# Side-chain changes in a nanobody modelled against a Bacillales transcriptional regulator

The starting design was a 116-residue nanobody set against a transcriptional regulator from Bacillales, or possibly one domain of it. All structures and shifts in binding described here came from computation, not experiment.

Target sequence: MKAQIQKAFSYQQLIDMMYIAKDGSISKRRVKILSMTGDSFQAYCFLRHKKRTFKMDNVLSVMPVIHRERQII

Starting nanobody: EVQLVESGGGLVQAGGSLGLSCSASGLISSLLVAGWYRQAPGKQREFVARIFRSGRLNYADTVKGRFTISRDNAKNTVYLQMNSLKPEDTAVYYCSSITSLVRRYWGQGTLVTVSS

Predicted structure:
Amino acid sequence: MKAQIQKAFSYQQLIDMMYIAKDGSISKRRVKILSMTGDSFQAYCFLRHKKRTFKMDNVLSVMPVIHRERQII
Amino acid sequence: EVQLVESGGGLVQAGGSLGLSCSASGLISSLLVAGWYRQAPGKQREFVARIFRSGRLNYADTVKGRFTISRDNAKNTVYLQMNSLKPEDTAVYYCSSITSLVRRYWGQGTLVTVSS
Repeated sequence: MKAQIQKAFSYQQLIDMMYIAKDGSISKRRVKILSMTGDSFQAYCFLRHKKRTFKMDNVLSVMPVIHRERQII
Repeated sequence: EVQLVESGGGLVQAGGSLGLSCSASGLISSLLVAGWYRQAPGKQREFVARIFRSGRLNYADTVKGRFTISRDNAKNTVYLQMNSLKPEDTAVYYCSSITSLVRRYWGQGTLVTVSS
């Protein structure tokens, strides 16, 4: 998981992640990673237009956001 | 598929201690998160403790300093050591896990009763 987050940060790749909150609830978050420090990272949350700090261990899955229109020629 | 089986529940006096175990049918080291929840009669199920694959721990504020979660990968088991038990700790305790497919599994529950 840490390597996927590092890769997304290095390429400035927008990602969707599944994240577990302290109460055990699971949510999907769309984020762009701004910085990484040890076992945490700061990211901009596009759904709420806010910077937030996330724990890497709490990230359950990561998927790159690929926004492509199909070209019909 | 993961199957979770709790054990160790029972009756204990206030101030006493009790250890719970949760055996998993799959490798516990492959689970992203494992933990304990509890549900008292007439109340919603609430978080108690969790252990992440990394070994990082979380506890509910109501149990910090009294409860300890741990795991034994060789025995494929998650533990909850409960000390300084109070009547308000009376509940059915459930083991829960989250797999790499982000699927949550639950055990059947084990009853813990703390008498005053």

Residues are numbered sequentially along each chain, not by an antibody scheme. The nanobody's CDR1 and CDR3 covered hydrophobic strand residues of the target (Met18, Ile26, Leu60), while CDR2 met the helical Asp57 and Asn58. Binder Arg50, Asp61 and Arg104 made polar contacts with the target turn from Lys22 to Gly24. Each variant was built on the best design to that point, called the reference, and compared with it.

1. Leu31→Ile altered a CDR1 residue that had no persistent contact with the target. Predicted affinity rose, and the variant became the reference. Ile31 also stayed clear, but binder Phe47 now lay against target Lys22 and Asp23, and binder Arg50 against Lys22. The benefit was presumably indirect, perhaps through the shape of the loop.

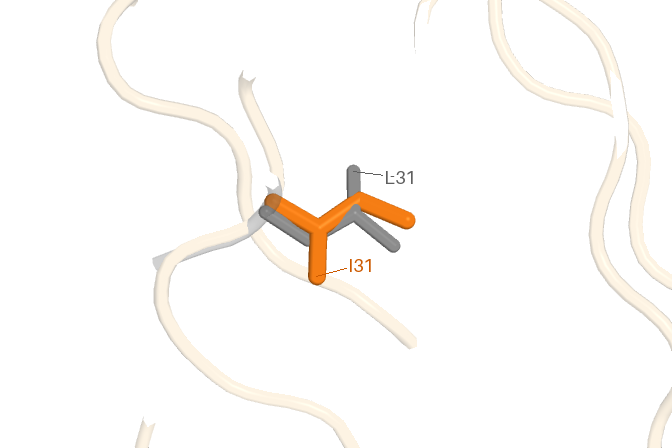
Leu31→Ile, with no target residue near enough to draw; in close-ups the old side chain is gray, the new one orange and the target's residues blue. Each close-up shows one of several predicted models, with close polar atoms joined by dashes; some don't hold up in repeat predictions, and the text doesn't count them.

2. In CDR3, Ser100→Ala removed the hydroxyl from a residue that grazed target Leu60. The variant scored below the reference. Alanine grazed Leu60 too, while binder Arg50 lost its packing against target Lys22. The local contacts offered no clear explanation.

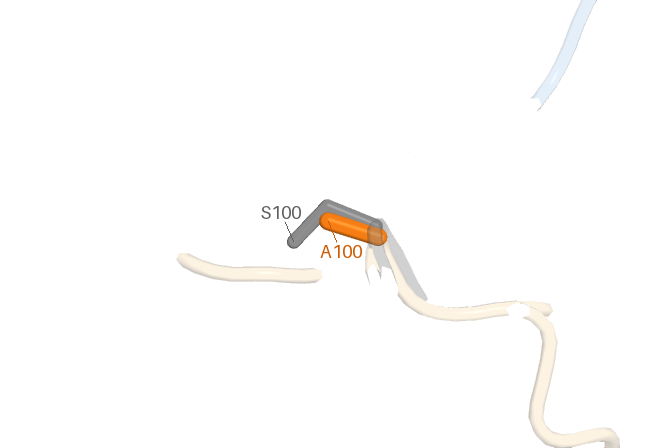
Ser100→Ala, with no target residue in drawing range.

3. Ser54→Gln lengthened a CDR2 side chain that hydrogen-bonded to target Asp57. The change was predicted to weaken binding. Glutamine merely brushed Asp57, and binder Phe47 and Tyr59 lost contacts with target Lys22. The short serine probably held its donor at a distance that the longer amide could not match.

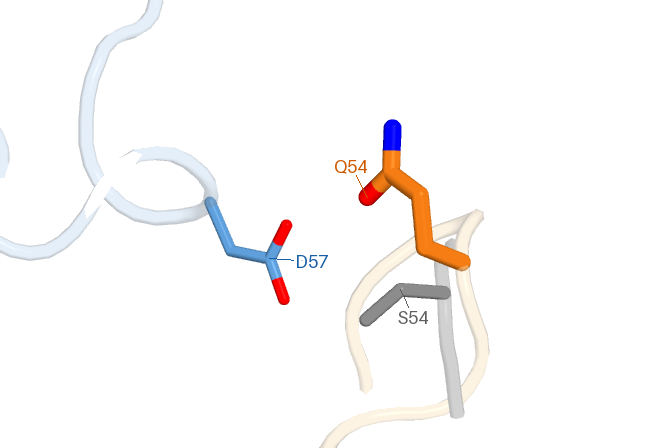
Ser54→Gln beside target Asp57.

4. Arg104→Leu replaced the CDR3 arginine that hydrogen-bonded to the backbone of target Gly24. Predicted affinity fell sharply, and no reliable binding arrangement emerged. Leucine's side chain cannot donate a hydrogen bond, so an anchor on the turn may have been lost.

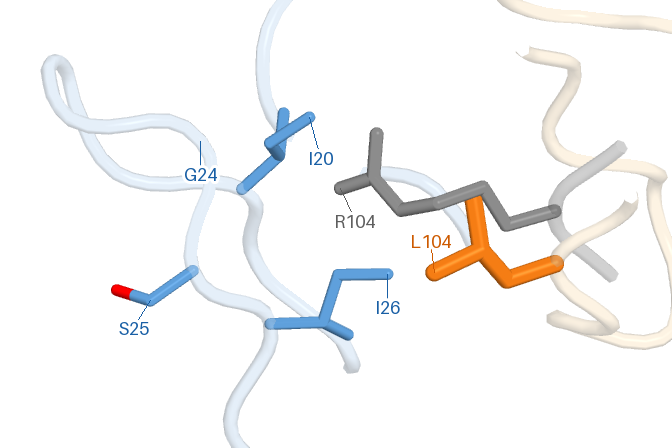
Arg104→Leu with target Ile20, Gly24, Ser25 and Ile26.

5. Phe52→Ile exchanged the CDR2 ring resting on target Asp57 and Asn58 for a branched aliphatic group. This variant was far inferior by the score and could not be placed on the target with confidence. Hydrophobicity alone seemed insufficient where a flat ring had covered the helix.

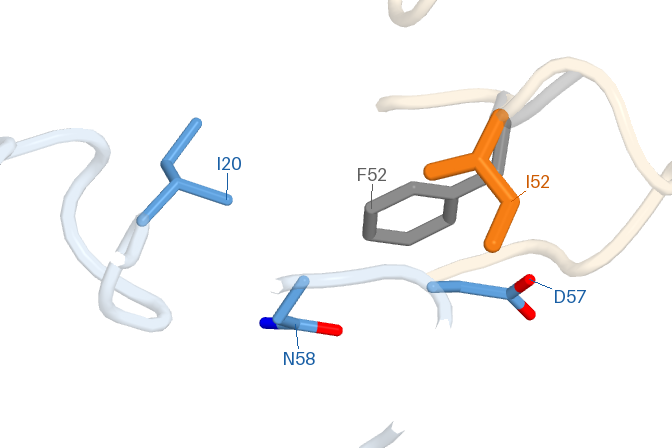
Phe52→Ile, laid onto the earlier design's pose, with target Ile20, Asp57 and Asn58.

6. Arg50→Lys in CDR2 was combined with Val102→Tyr in CDR3. The arginine had lain against target Lys22 and bonded to its backbone, while the valine touched target Met18, Ile26 and Leu60. The pair scored far below the reference, and the nanobody shifted. Lys50 bonded instead to target Asn58 and the Asp57 backbone; Tyr102 kept Met18 and Leu60 but traded Ile26 for packing and a hydrogen bond with Ser61. Binder Leu32 and Phe47 lost their packing. The new bonds apparently did not compensate, though neither change could be blamed separately.

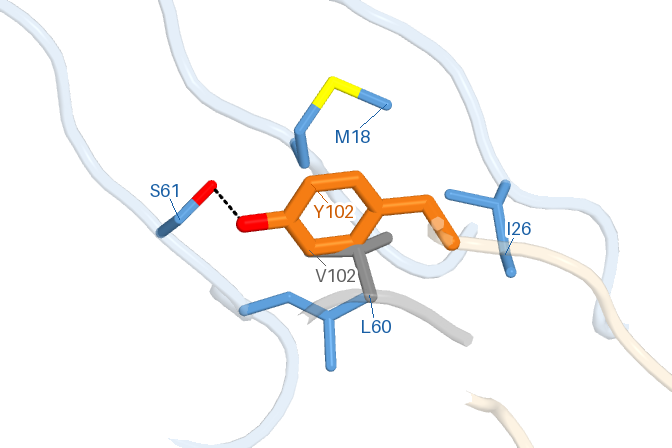
Val102→Tyr with target Met18, Ile26, Leu60 and Ser61.

7. Tyr59→Phe in CDR2 accompanied Ile98→Val in CDR3. The tyrosine had bonded through its backbone to target Lys22, and the isoleucine had touched target Ile20, Ile26 and Leu60. Together they were predicted to strengthen binding, and both were carried forward. Phe59 kept the backbone bond, while Val98 retained Ile26 and Leu60 but gave up Ile20. The smaller side chain may have fitted more comfortably, although this variant could not apportion the credit.

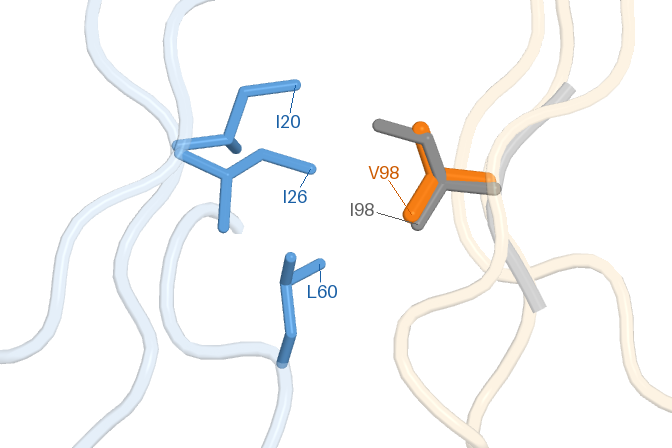
Ile98→Val with target Ile20, Ile26 and Leu60.

8. Asn58→Asp placed a negative charge at a binder CDR2 position lacking any lasting target contact. The variant was superior by the score and became the reference. Asp58 made no lasting contact either, but binder Arg50 moved its backbone partner from target Lys22 to Ala21, and binder Arg56 approached the like-charged target Lys55. The carboxylate may have helped orient the nearby arginines.

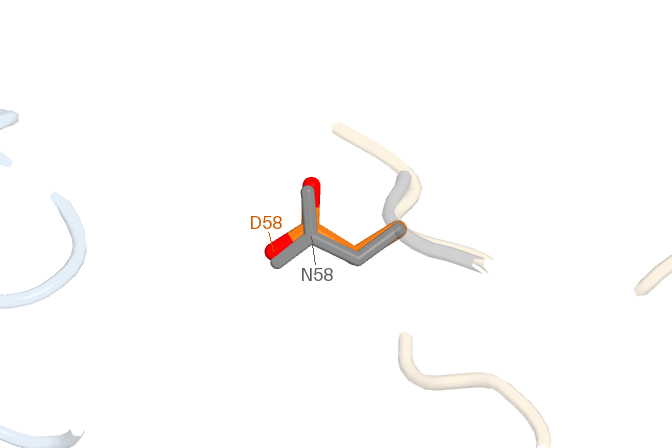
Binder Asn58→Asp, with no target residue close enough to show.

9. Ser54→Asp, at the hydrogen bond to target Asp57, was paired with Val98→Ile, which lay against target Ile26 and Leu60. Predicted affinity dropped steeply, leaving no trustworthy model of the complex. Earlier designs had accommodated Ile98, so repulsion between the new aspartate and Asp57 was the likelier cause, though it was not tested alone.

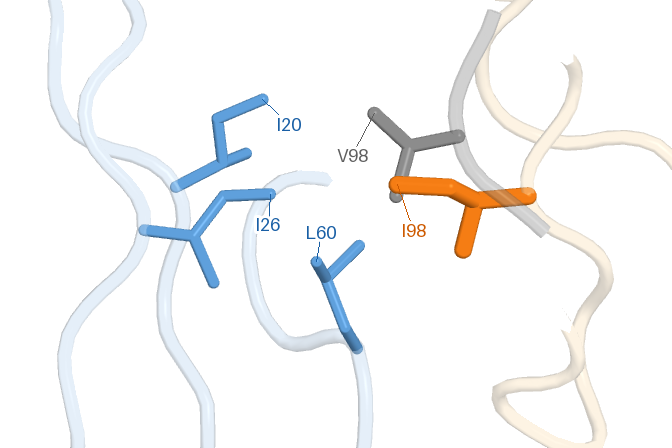
Val98→Ile with target Ile20, Ile26 and Leu60.

10. Leu32→Pro altered the CDR1 residue seated against target Leu60. The result was inferior by the score. Proline only skimmed Leu60, probably because its ring lacked leucine's reach, and it may also have constrained the loop.

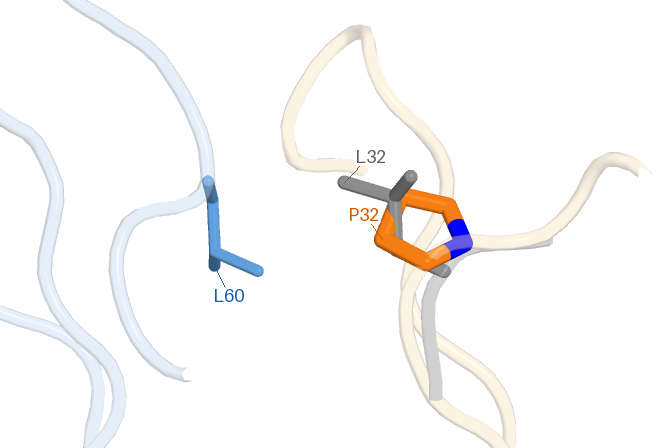
Leu32→Pro beside target Leu60.

11. Arg50→Trp replaced the side chain that bonded to the backbone of target Ala21 and lay along Lys22. The change was predicted to weaken binding greatly. Tryptophan pressed against target Ile20, Ala21 and Lys22, but the hydrogen bond disappeared, as did the salt bridge from binder Asp61 to Lys22. Added packing seemed a poor substitute for these polar links.

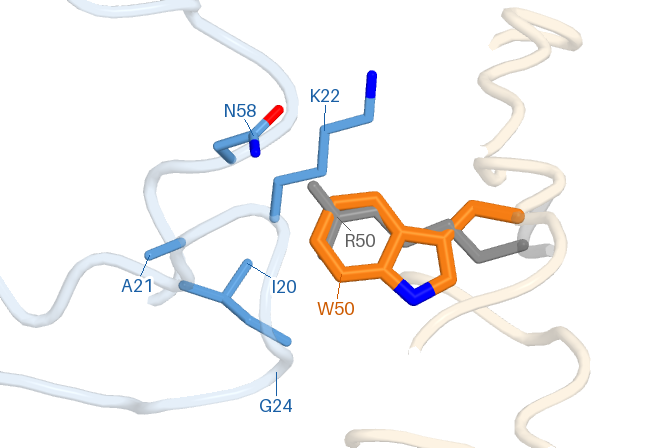
Arg50→Trp with target Ile20, Ala21, Lys22, Gly24 and Asn58.

12. Arg104→Gly removed the side chain that reached the backbone of target Gly24. The variant scored far below the reference. Glycine made no sustained contact, and although binder Tyr37 gained packing against target Asp23, Phe47 and Phe59 lost contacts with the turn. Together with the leucine result, this suggested that the arginine's long reach and hydrogen bond mattered.

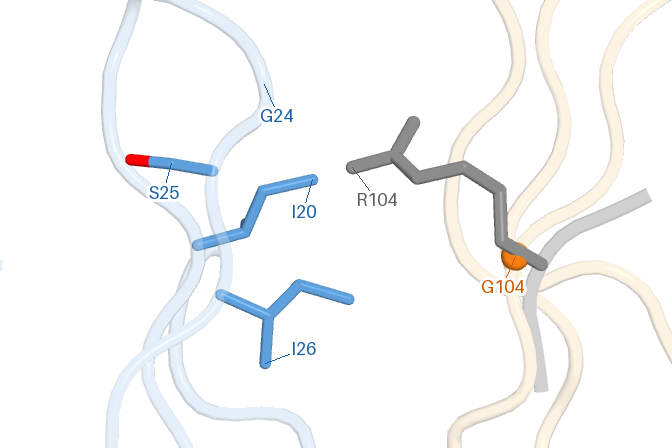
Arg104→Gly with target Ile20, Gly24, Ser25 and Ile26.

13. Phe52→Tyr and Ser54→Asn altered both the ring over target Asp57 and Asn58 and the hydroxyl bonded to Asp57. Predicted affinity fell a long way, and the placement of the nanobody became uncertain. Either enlargement might have crowded the helix, but their effects could not be separated.

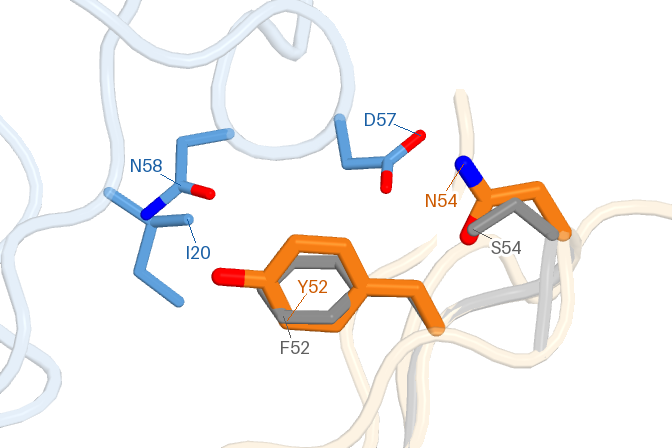
Phe52→Tyr and Ser54→Asn, laid onto the earlier design's pose, with target Ile20, Asp57 and Asn58.

14. Phe59→Leu changed a residue whose backbone bonded to target Lys22. The variant scored about level with the reference and was not adopted. Leu59 made only glancing contact with Lys22, suggesting that neither the ring nor the bond contributed much.

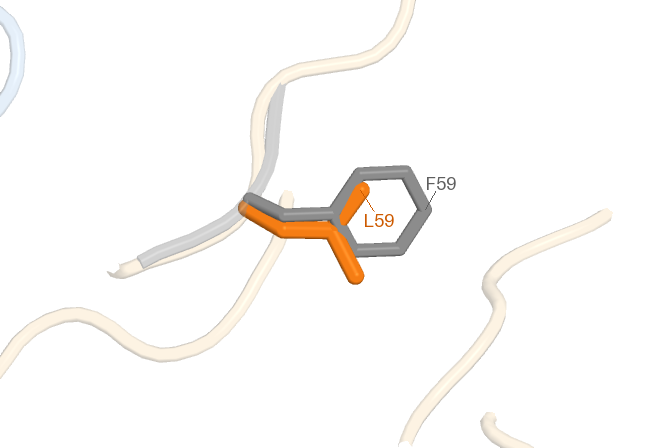
Phe59→Leu, with no target residue near enough to appear.

15. Phe59→Lys put a positive charge at the same backbone contact with target Lys22. Predicted affinity was essentially unchanged, and the reference stood. The bond persisted, as might be expected of one that did not involve the binder's side chain.

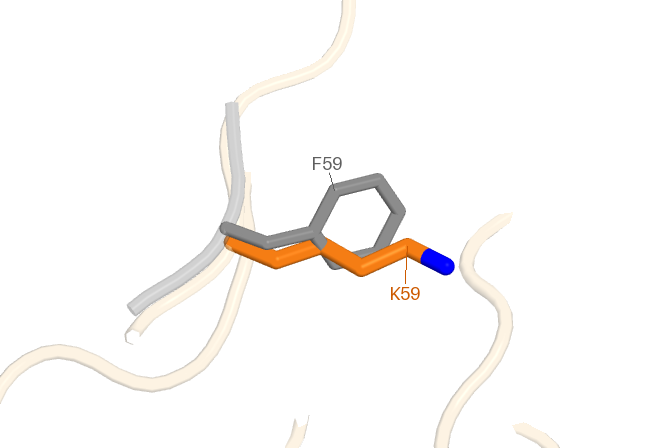
Phe59→Lys, with no target residue within drawing distance.

16. Arg50→Trp and Phe52→Trp enlarged the residues facing target Ala21 and Lys22, and target Asp57 and Asn58, respectively. The combination was far inferior by the score. Trp52 kept the helix contacts and added target Ile20, but Trp50 only brushed Ile20, Lys22 and Gly24, and binder Asp61 lost its salt bridge. Trp50 had already done badly alone, so the effect of Trp52 remained unclear.

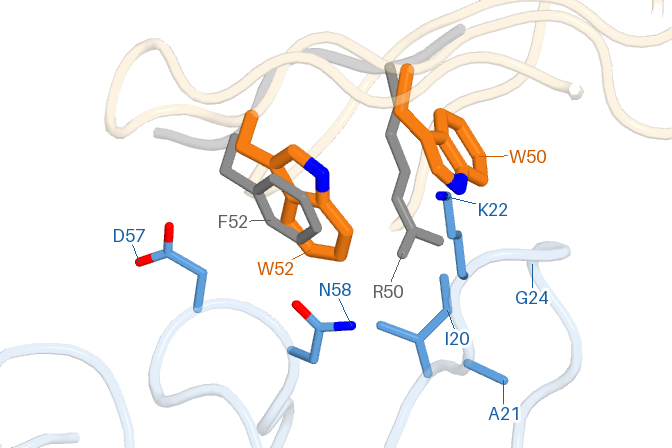
Arg50→Trp and Phe52→Trp with target Ile20, Ala21, Lys22, Gly24, Asp57 and Asn58.

17. Arg50→Ile put a shorter, nonpolar side chain in place of the arginine that bonded to target Ala21 and flanked Lys22. This was predicted to weaken binding markedly. Isoleucine scarcely reached target Ile20 and Lys22, although binder Asp58 gained packing against Lys22. Like tryptophan, it made no bond to the turn's backbone, which plausibly explained both losses.

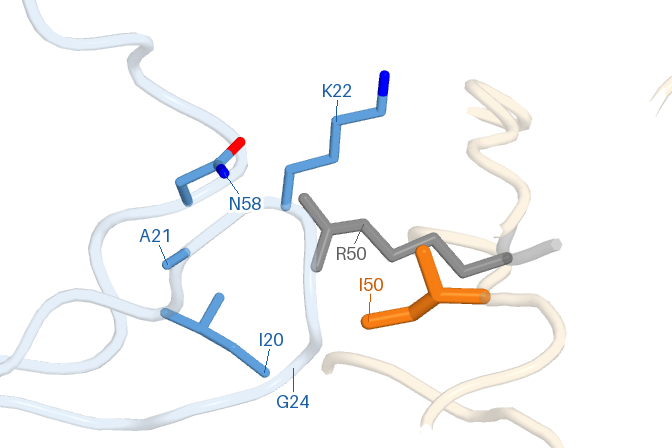
Arg50→Ile with target Ile20, Ala21, Lys22, Gly24 and Asn58.

18. Phe59→Tyr restored the original residue at the backbone contact with target Lys22. The score hardly moved, and Phe59 was retained. The backbone bond survived, although binder Asp61 lost its salt bridge to Lys22. This indifference to the hydroxyl suggested that Val98 had supplied the gain in variant 7.

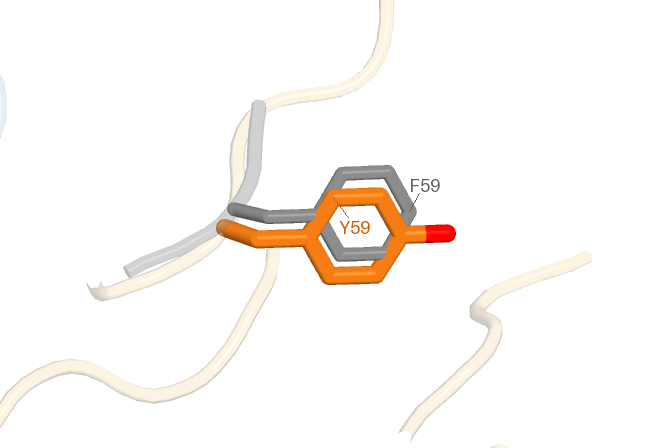
Phe59→Tyr, with no target residue close enough to draw.

The best design overall was variant 8, carrying Leu31→Ile, Asn58→Asp, Tyr59→Phe and Ile98→Val. It scored far above the starting design, and its interface was predicted with confidence.

Final nanobody: EVQLVESGGGLVQAGGSLGLSCSASGLISSILVAGWYRQAPGKQREFVARIFRSGRLDFADTVKGRFTISRDNAKNTVYLQMNSLKPEDTAVYYCSSVTSLVRRYWGQGTLVTVSS

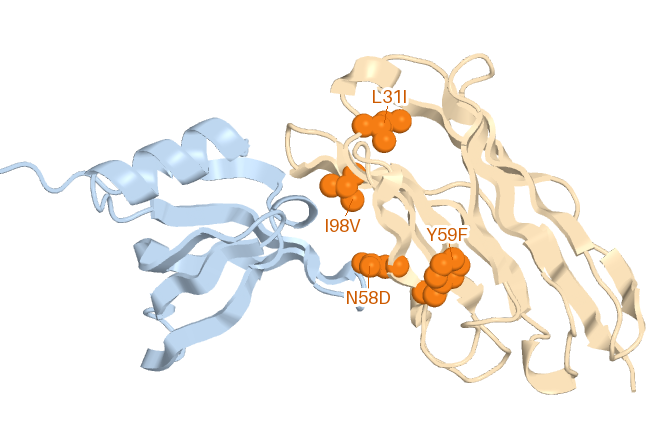
The whole final complex, with the target pale blue, the binder pale orange and side chains that differ from the start as orange spheres.

The predictions favored a binder that held three parts of this target. At the turn, they favored long hydrogen-bond donors, with binder Arg50 and Arg104 reaching the backbone of target Ala21 and Gly24; binder Tyr37, Phe47 and Asp61 added packing and a salt bridge. At the helical Asp57 and Asn58, they favored the binder's flat Phe52 and small Ser54, alongside the polar contacts of Arg56. Over target Met18, Ile26 and Leu60, they favored modest aliphatic side chains, namely binder Leu32, Val98 and Val102. Binder Ile31, Asp58 and Ser100 were preferred despite little or no contact, while position 59 accepted aromatic, aliphatic and basic residues.

The changes to avoid, by these predictions, were replacing Arg50 or Arg104 with nonpolar residues, exchanging the ring at 52 for isoleucine, lengthening Ser54 and putting proline at 32. An acid facing target Asp57 and a bulky ring at binder position 102 were also suspect, though each was tried only alongside another change.